Reshaping an antibody Fv against an ArsR family regulator

The target is an ArsR family transcriptional regulator from unclassified Candidatus Bathyarchaeota.

Target sequence: MELDFVDRAILDNMQGSVGVSELADRTGFARTTVLMHLHRLERLGIVVHKKVFTGRRGRPRLLYKLKRPHPSITATANPILIEFKKLRHLCRFEKGRWCKKIKKKCTPKNCPFPIR

Starting heavy (HC) and light (LC) chains, each numbered sequentially: VH: DVQLQESGPSLVKPSQTLSLTCSVTGDSIIYKSWSWIRKFPGNRLEYMGYVNALGGTAYNPSLKSRISITRDTSKNQYYLDLNSVTTEDTATYYCANGAYGYWGQGTLVTVSA VL: DIVLTQSPATLSVTPGNSVSLSCRASQSVDDRLHWYQQKSHESPRLLIKYTDELESGIPSRFSGSGSGTDFTLSINSVETEDFGMYFCQQSNSNPWTFGGGTKLEIK

A model of the two together, with the target as the first chain:
């Protein structure tokens, strides 16, 4: 199953553990849109959440993070040799076949990560 | 490292349109929201509006009839157009990431005859 | 619009002492209150997000607290690099608004 544009936007903004409000603020999407996609990503095994108590009165905060590399990527590659086209689908630097990290086309030849 | 750089004219005449560009390097604009904020003489800050990851916009109601925020993802730039300016629009204009985050260096725009 | 009232307007402090800056909202902003520092000739820098979350790279002597309408930025053991303007900002209601600022200066 391929990730849609909203999924990619959410994952691009996911550094460590992050709340729904922060993802909504970063992407500019409604909280309900972000939450729906987070629930789907969680059912796909891409993200997980935890409750965090911040010491403030009221409700605990739900924080989401990447569970691990996408299952198909993990199943097809060791940590060094991830298949390029699967990495590209999850890559936060890829934009329309362009790599923001190196300022070149997103191709196996140009990729700065250890791939095969 | 993400960097935002404002560019555009430093002097605009009343009744004209103020047009600014924010150039973003170190990150793609496509997956995030991007905003314009201005600082008036006397240190008052005003949030003007933003464009979201799908190109949708939200504006400060006080500016809604005059403001337009657009983007060009192929150039990794987004833009401010503020119509029918007056001397009260004299301010330092900042581009910024999202509702809160990091800002550009700012550009002073003076509206004067 | 939600008005954020910052106090004091100016705070003079000797380096090494601790200070607290107040931000009061005209109505609840939940926890969607953020703090910025702006030094002379520099862009604002995010210090604290969502009331009490320290931004990456910000020294641990900065901390935030509060909820609803009353918020505080605390600086434990002020350093000379901390002098400048401090702004609070809410992202709970459109339009998002800023406080008038507190100037932190050496004395």
């Amino acid at each position: 199953m391929e990730l849609d544009f909203v999924d990619r936007a959410i994952l691009d903004n996911m550094q460590g553990s992050v709340g729904v409000s922060e993802l909504a603020d970063r992407t500019g999407f409604a909280r309900t849109t972000v939450l729906m996609h987070l629930h789907r990503l969680e059912r796909l095994g891409i993200v997980v959440h935890k409750k965090v108590f911040t010491g403030r009165r009221g409700r605990p905060r739900l924080l989401y993070k990447l569970k691990r590399p996408h299952p198909s990527i993990t199943a097809t590659a060791n940590p060094i040799l991830i298949e390029f086209k699967k990495l590209r689908h999850l890559c936060r630097f890829e934009k329309g076949r362009w790599c923001k990290k190196i300022k070149k086309k997103c191709t196996p030849k140009n990729c700065p990560f250890p791939i095969r | 490292d993400v960097q935002l750089q404002e560019s555009g004219p430093s002097l605009v005449k009343p009744s004209q349109t103020l047009s600014l560009t924010c150039s973003v390097t170190g990150d793609s604009i496509i997956y995030k929201s991007w905003s314009w904020i201005r600082k008036f003489p006397g240190n008052r800050l005003e949030y003007m509006g933003y464009v979201n990851a799908l190109g949708g916009t939200a504006y400060n109601p006080s500016l809604k009839s005059r403001i337009s925020i657009t983007r060009d993802t192929s150039k990794n730039q987004y833009y401010l157009d503020l119509n029918s300016v007056t001397t009260e629009d004299t301010a330092t204009y900042y581009c910024a990431n999202g509702a809160y985050g990091y800002w550009g260096q700012g550009t002073l725009v003076t509206v004067s005859a | 619009d939600i008005v954020l009232t910052q106090s004091p307007a100016t705070l003079s402090v000797t380096p090494g002492n601790s200070v607290s800056l107040s931000c009061r909202a005209s109505q609840s902003v939940d926890d969607r209150l953020h703090w910025y520092q702006q030094k002379s000739h520099e862009s604002p820098r995010l210090l604290i997000k969502y009331t009490d979350e320290l931004e990456s790279g910000i020294p641990s002597r900065f901390s935030g607290s509060g909820s609803g309408t009353d918020f505080t930025l605390s600086i434990n053991s002020v350093e000379t690099e901390d002098f400048g303007m401090y702004f609070c900002q809410q992202s709970n209601s459109n339009p998002w608004t800023f406080g008038g600022g507190t100037k932190l200066e050496i004395k």

Every structure and binding effect here is computed rather than measured.

When we introduce HC A99G + LC D30T + D31L, predicted binding holds about steady. LC Asp31 gives up salt bridges to target Arg56 and Arg61, and the leucine lies against target Val52. LC Thr30 now meets target Arg61, while HC Gly99 loses the alanine's contact with target Asp25 and only grazes Arg26. The Fv sits differently, perhaps trading charge pairing for packing. We keep the starting design as the parent, our best so far.

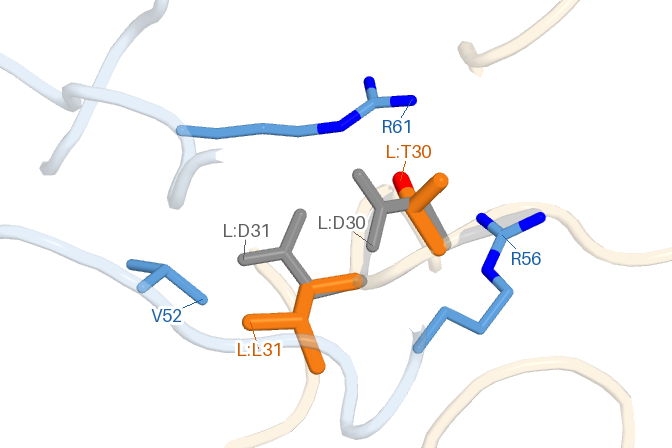
LC D31L + D30T near target Val52, Arg56 and Arg61, with the old binder laid onto the new pose, old side chains gray, new ones orange and target residues blue. These views use one predicted model apiece and draw its polar contacts as dashes; only those that persist from model to model count as bonds in the text.

With HC Y31I + K32Y + A53T, the binder is predicted to bind less tightly. In the parent's first heavy-chain loop, CDR-H1, Tyr31 lies across target Phe5, Arg8, Ala9 and Asp12, and Lys32 forms a salt bridge with that same aspartate. HC Ala53 rests on target Phe29. The variant has no reliable pose, so we cannot say which change matters.

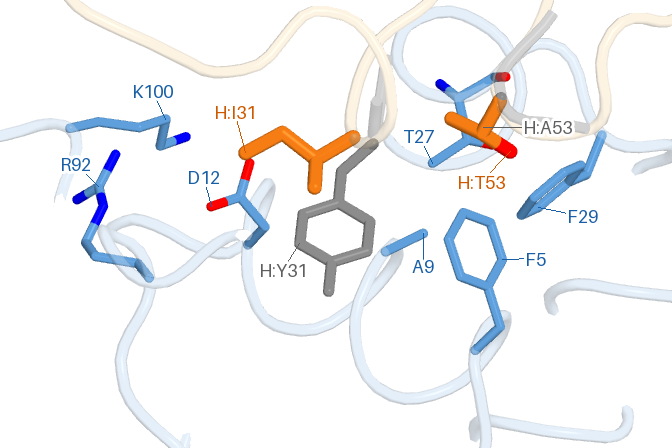
HC Y31I + A53T on the parent's pose, near target Phe5, Ala9, Asp12 and Phe29.

Carrying HC K32G + Y50I + LC D52N, the binder is impaired in modelled binding. Its placement is uncertain, but consider what is removed: HC Lys32 pairs with target Asp12, LC Asp52 with target Arg56, and HC Tyr50 covers target Gly28. Neither glycine nor asparagine can form a salt bridge, which may account for the decline.

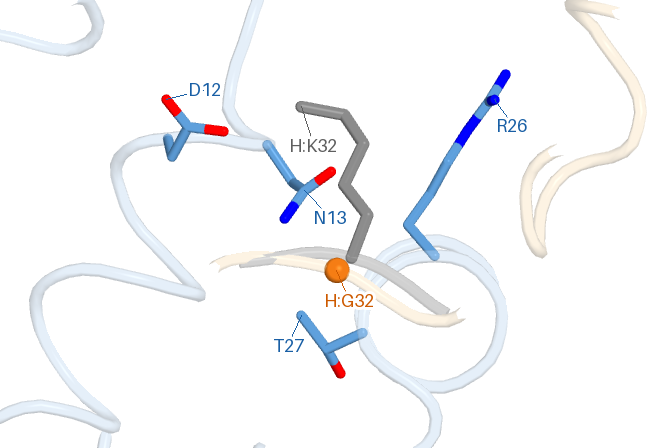
HC K32G on the parent's pose, near target Asp12 and Asn13.

Should we make HC S33P + Y50N, recognition is expected to deteriorate. HC Ser33 hydrogen-bonds to the backbone of target Asp25, and its own backbone bonds to that of target Arg26. Proline has no amide hydrogen and restricts the loop, while asparagine offers target Gly28 less surface than a ring. Either could hurt, though no clear pose shows how.

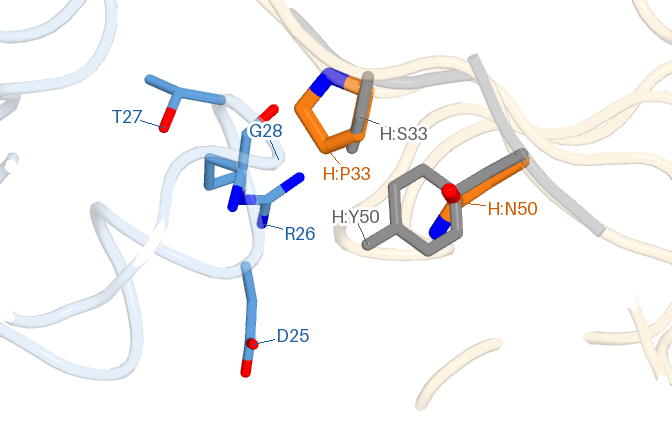
HC S33P + Y50N on the parent's pose, near target Asp25, Arg26 and Gly28.

When HC Y31H + K32Y goes into the parent, predicted binding falls sharply. Histidine is a smaller, more polar ring to lay on the helix around target Ala9, and tyrosine brings no positive charge to target Asp12. The pose is unresolved, but the swaps are neighbours, which points to this stretch of CDR-H1 as sensitive.

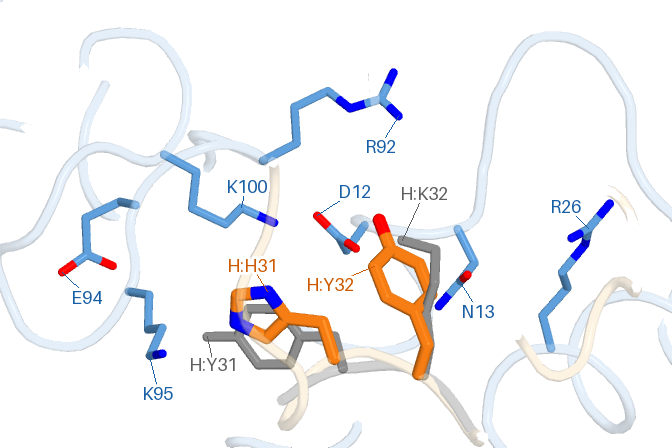
HC Y31H + K32Y on the parent's pose, near target Asp12 and Asn13.

With HC S33V + Y100L + LC L54S, the binder appears in the model to bind less tightly, and its position is unclear. Valine puts a branched side chain close to the target backbone at Asp25 and Arg26. Leucine cannot make the hydrogen bond from HC Tyr100, in CDR-H3, to target Glu22. LC Leu54 has no lasting target contact to lose.

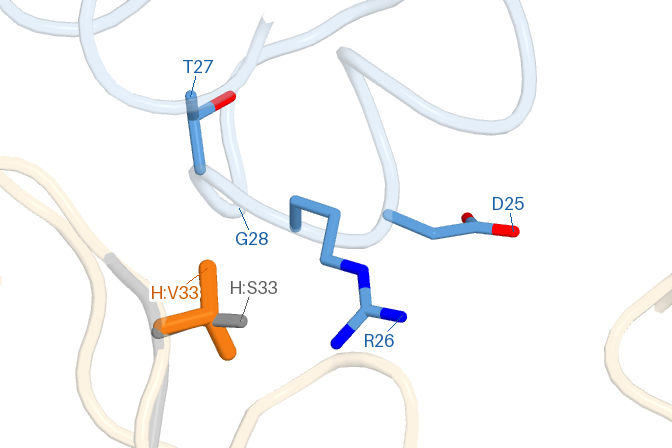
HC S33V on the parent's pose, near target Asp25, Arg26 and Thr27.

Carrying HC I30L + Y31H + S33T, the binder is predicted to be weaker than the parent. The changes look mild: leucine stays hydrophobic beside target Phe5, histidine stays aromatic, and threonine keeps a hydroxyl. Yet no dependable pose emerges. Threonine branches like valine, so crowding at HC 33 is one suspect, alongside the loss of HC Tyr31.

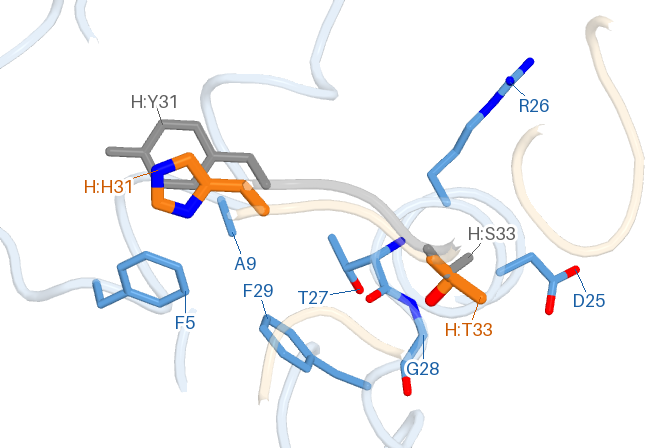
HC Y31H + S33T on the parent's pose, near target Phe5, Ala9, Asp25 and Arg26.

Should we make HC Y31L + LC R32W + Y50N, predicted recognition deteriorates. This step reaches two target helices. HC Tyr31 loses its ring beside target Phe5. On the other helix, LC Arg32 hydrogen-bonds to target Ser21, and LC Tyr50 lies on target Ser21 and Glu22 while bonding to Asp25. Without a trustworthy pose, we cannot divide the cost.

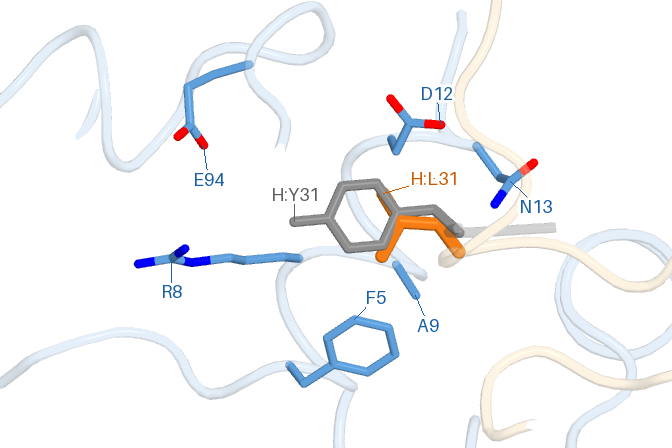
HC Y31L on the parent's pose, near target Phe5, Arg8, Ala9 and Asp12.

When we introduce HC I30A + S33V, computed binding declines. Alanine offers target Phe5 less surface than isoleucine, and valine again replaces the small serine beside target Asp25 and Arg26. The placement is doubtful, but the result fits the idea of limited room at HC 33.

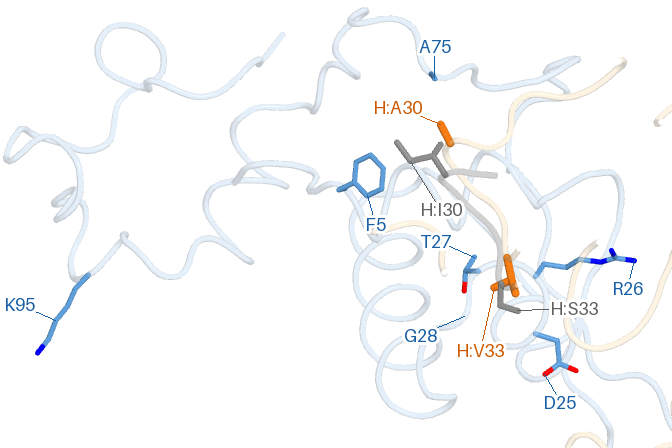
HC S33V + I30A near target Phe5, Asp25 and Arg26.

With HC S33I + A53R + Y100H, the binder is expected to bind far less tightly. HC Ser33 and Ala53 are small residues whose backbones bond to those of target Arg26 and Thr27, respectively. Such bonds need a close approach, which isoleucine and arginine might block. Histidine may also fall short of target Glu22. No firm pose confirms any of this.

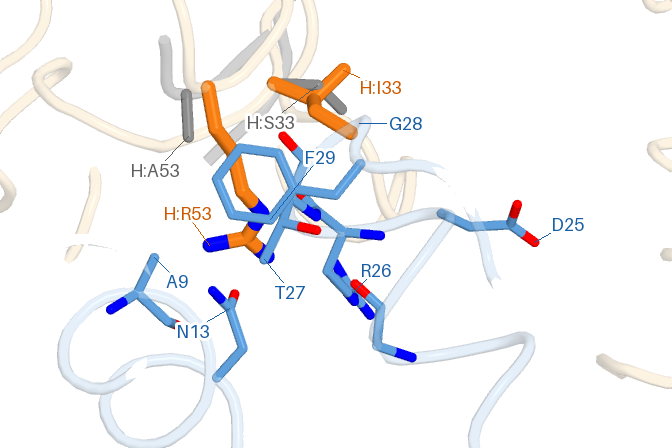
HC A53R + S33I on the parent's pose, near target Arg26, Thr27 and Phe29.

Carrying HC I30E + Y31I + Y100S, the binder is impaired in predicted binding, with no settled pose. A negative charge replaces the isoleucine against target Phe5, and we remove the tyrosines facing target Ala9 and Glu22. Isoleucine, histidine and leucine at HC 31 have now all accompanied declines, which suggests a preference for tyrosine, though none is tested alone.

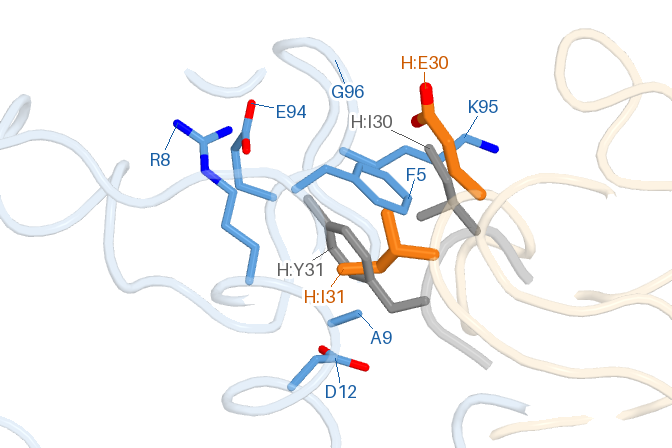
HC Y31I + I30E on the parent's pose, near target Phe5, Ala9 and Asp12.

Should we make HC K32W + LC K49H, modelled recognition deteriorates. Both lysines face acids: HC Lys32 pairs with target Asp12, and LC Lys49, in the framework, with target Glu22. Tryptophan is neutral and histidine mostly so. The pose is uncertain, but lost charge pairing is a plausible reason.

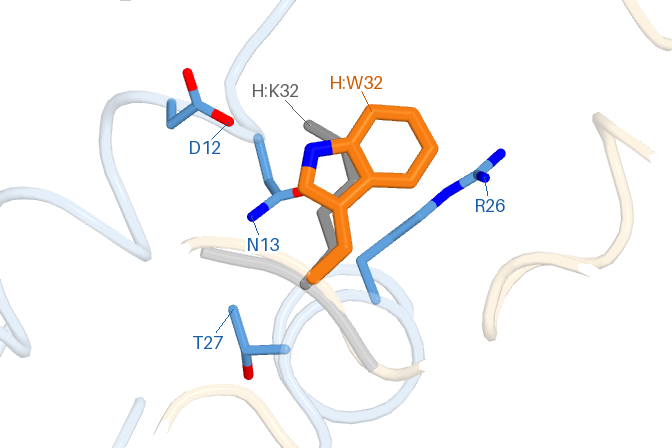
HC K32W on the parent's pose, near target Asp12 and Asn13.

When we introduce HC K32F + Y102D + LC T51D, predicted binding drops steeply. HC Tyr102 makes no regular target contact, and LC Thr51 only brushes target Arg56. The clearest loss is again the lysine opposite target Asp12. With no credible pose, however, the parent's contacts do not explain why this drop is so large.

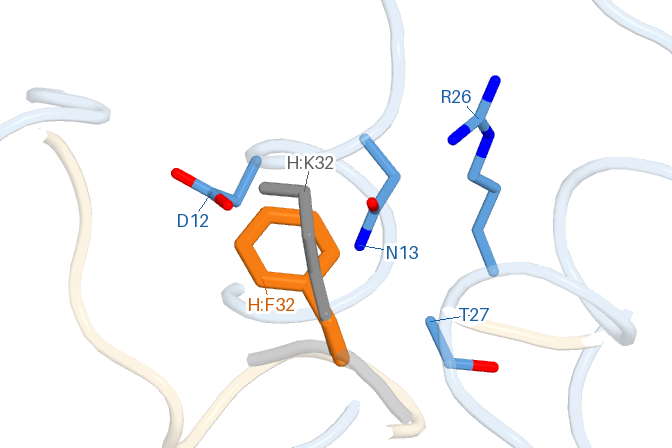
HC K32F on the parent's pose, near target Asp12 and Asn13.

With LC Y50R + E53I, the binder is predicted to bind about as tightly as before. In CDR-L2, Arg50 drops the tyrosine's contacts with target Ser21, Glu22 and Asp25 and sits near the like-charged target Arg61. LC Ile53 loses the glutamate's salt bridge to target Arg61, but also its repulsion with Glu22. The Fv shifts, and HC Tyr100 moves its hydrogen bond from target Glu22 to Asp25. These adjustments may offset the losses. We still keep the starting design.

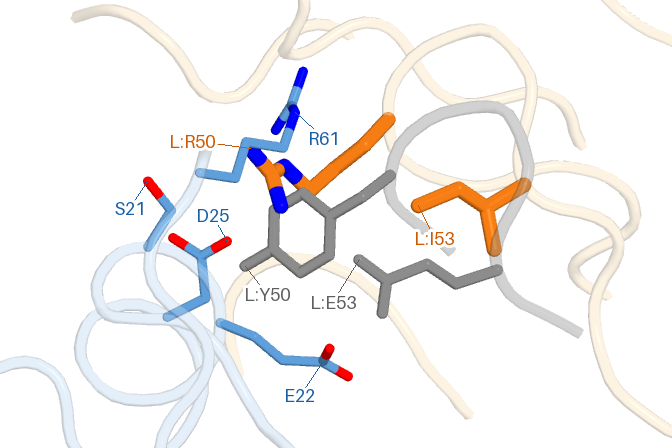
LC Y50R + E53I near target Ser21, Glu22, Asp25 and Arg61.

Carrying HC A53M + L54R, the binder is weaker in the prediction. In CDR-H2, Ala53 rests on target Phe29, and Leu54 touches both target Phe5 and Phe29. Methionine may crowd the backbone bond to target Thr27, and arginine brings charge to a hydrophobic patch. Both are inferences, since the variant cannot be placed reliably.

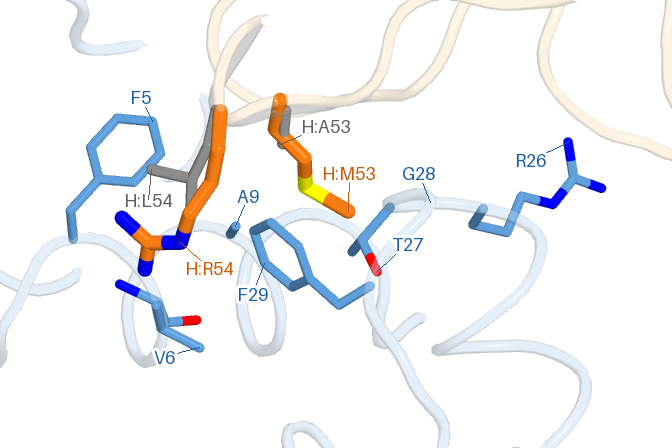
HC L54R + A53M on the parent's pose, near target Phe5, Thr27 and Phe29.

Should we make HC I30R + S33A, recognition is predicted to improve. HC Arg30 still lies against target Phe5. HC Ala33 gives up the serine's hydrogen bond to target Asp25, keeps the backbone bond to Arg26 and now nestles against Thr27, as the pose shifts. Given the earlier results with proline, valine, threonine and isoleucine, small size seems to matter more here than a hydroxyl. We cannot credit either swap alone, and both go into the new parent.

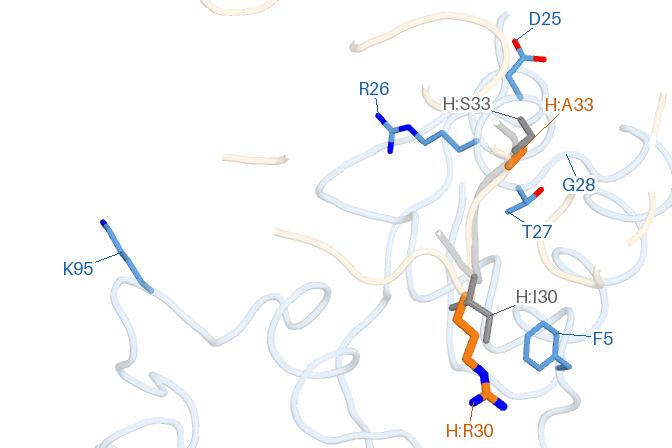
HC S33A + I30R near target Phe5, Asp25, Arg26 and Thr27.

When we add HC G101S + LC N92D + N94K to that parent, predicted binding improves greatly. None of these positions had a persistent target contact, and HC Ser101 and LC Lys94 still have none. LC Asp92, in CDR-L3, now forms a salt bridge and a backbone hydrogen bond with target Arg31. That arginine was already close to LC Arg32, so an acid may also ease their repulsion. This is the likeliest explanation, although the step does not isolate it.

Elsewhere, HC Ala53 settles against target Thr27, LC Lys49 packs against target Glu22, and LC Tyr50 gains a backbone hydrogen bond with target Arg61. Contacts fade between HC Arg30 and target Phe5, HC Tyr31 and target Arg8, and HC Ala99 and target Asp25. We carry all three swaps forward.

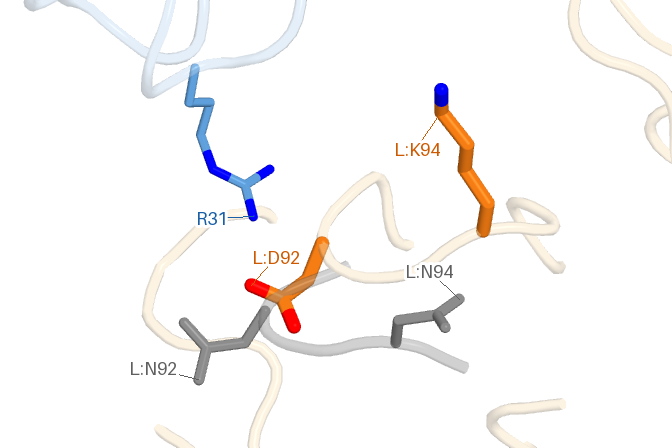
LC N92D + N94K near target Arg31.

With HC K32N + Y50H + LC D52S, the binder is expected to bind less tightly than this new parent. HC Asn32 hydrogen-bonds to target Asn13 but loses the salt bridge to Asp12. HC His50 hardly reaches target Gly28, which the tyrosine both covered and bonded to. LC Ser52 loses the aspartate's salt bridge, by now made with target Arg61. Renewed packing of HC Arg30 on target Phe5 and HC Tyr31 on target Arg8 apparently does not compensate, and we keep the parent.

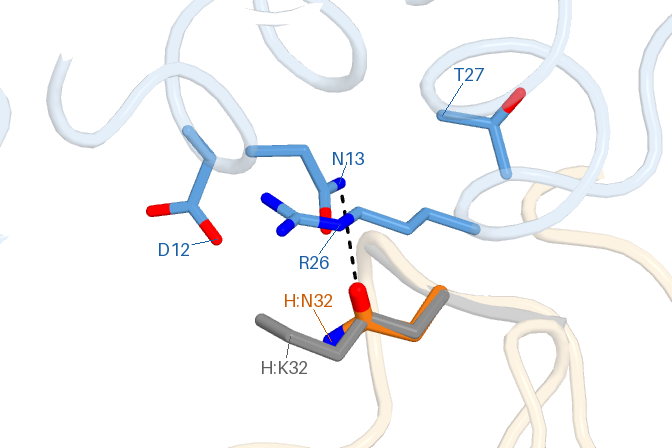
HC K32N near target Asp12 and Asn13.

The best design is therefore the start with HC I30R + S33A + G101S + LC N92D + N94K. It is predicted to bind far better than the starting Fv, with a confidently modelled interface.

Its sequence: VH: DVQLQESGPSLVKPSQTLSLTCSVTGDSIRYKAWSWIRKFPGNRLEYMGYVNALGGTAYNPSLKSRISITRDTSKNQYYLDLNSVTTEDTATYYCANGAYSYWGQGTLVTVSA VL: DIVLTQSPATLSVTPGNSVSLSCRASQSVDDRLHWYQQKSHESPRLLIKYTDELESGIPSRFSGSGSGTDFTLSINSVETEDFGMYFCQQSDSKPWTFGGGTKLEIK

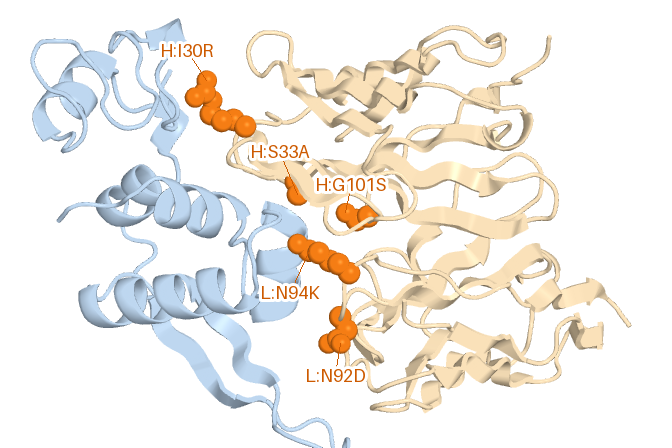
The whole final complex, with the target pale blue, the binder pale orange and side chains that differ from the start as orange spheres.

So what does this target want? Every step combines swaps, so our lessons come from patterns. Along the helix running through target Phe5, Ala9 and Asp12, the predictions favor a broad tyrosine ring at HC 31 and a positive lysine at HC 32. Where the next helix ends in target Arg26 and Thr27, they favor small residues, alanine at HC 33 and 53, which seem to let the backbones meet. Tyrosine at HC 50 covers target Gly28, and leucine at HC 54 suits target Phe5 and Phe29.

On the light chain, the predictions favor complementary charges: lysine at LC 49 for target Glu22, acids around target Arg61, and aspartate at LC 92 for target Arg31. The Arg61 side looks more adaptable, since steps replacing LC Asp31, or LC Tyr50 and Glu53, come out about even in altered poses. What they advise against is replacing HC Tyr31 or Tyr50, removing the charge at HC 32, putting proline or a branched residue at HC 33, and adding bulk at HC 53.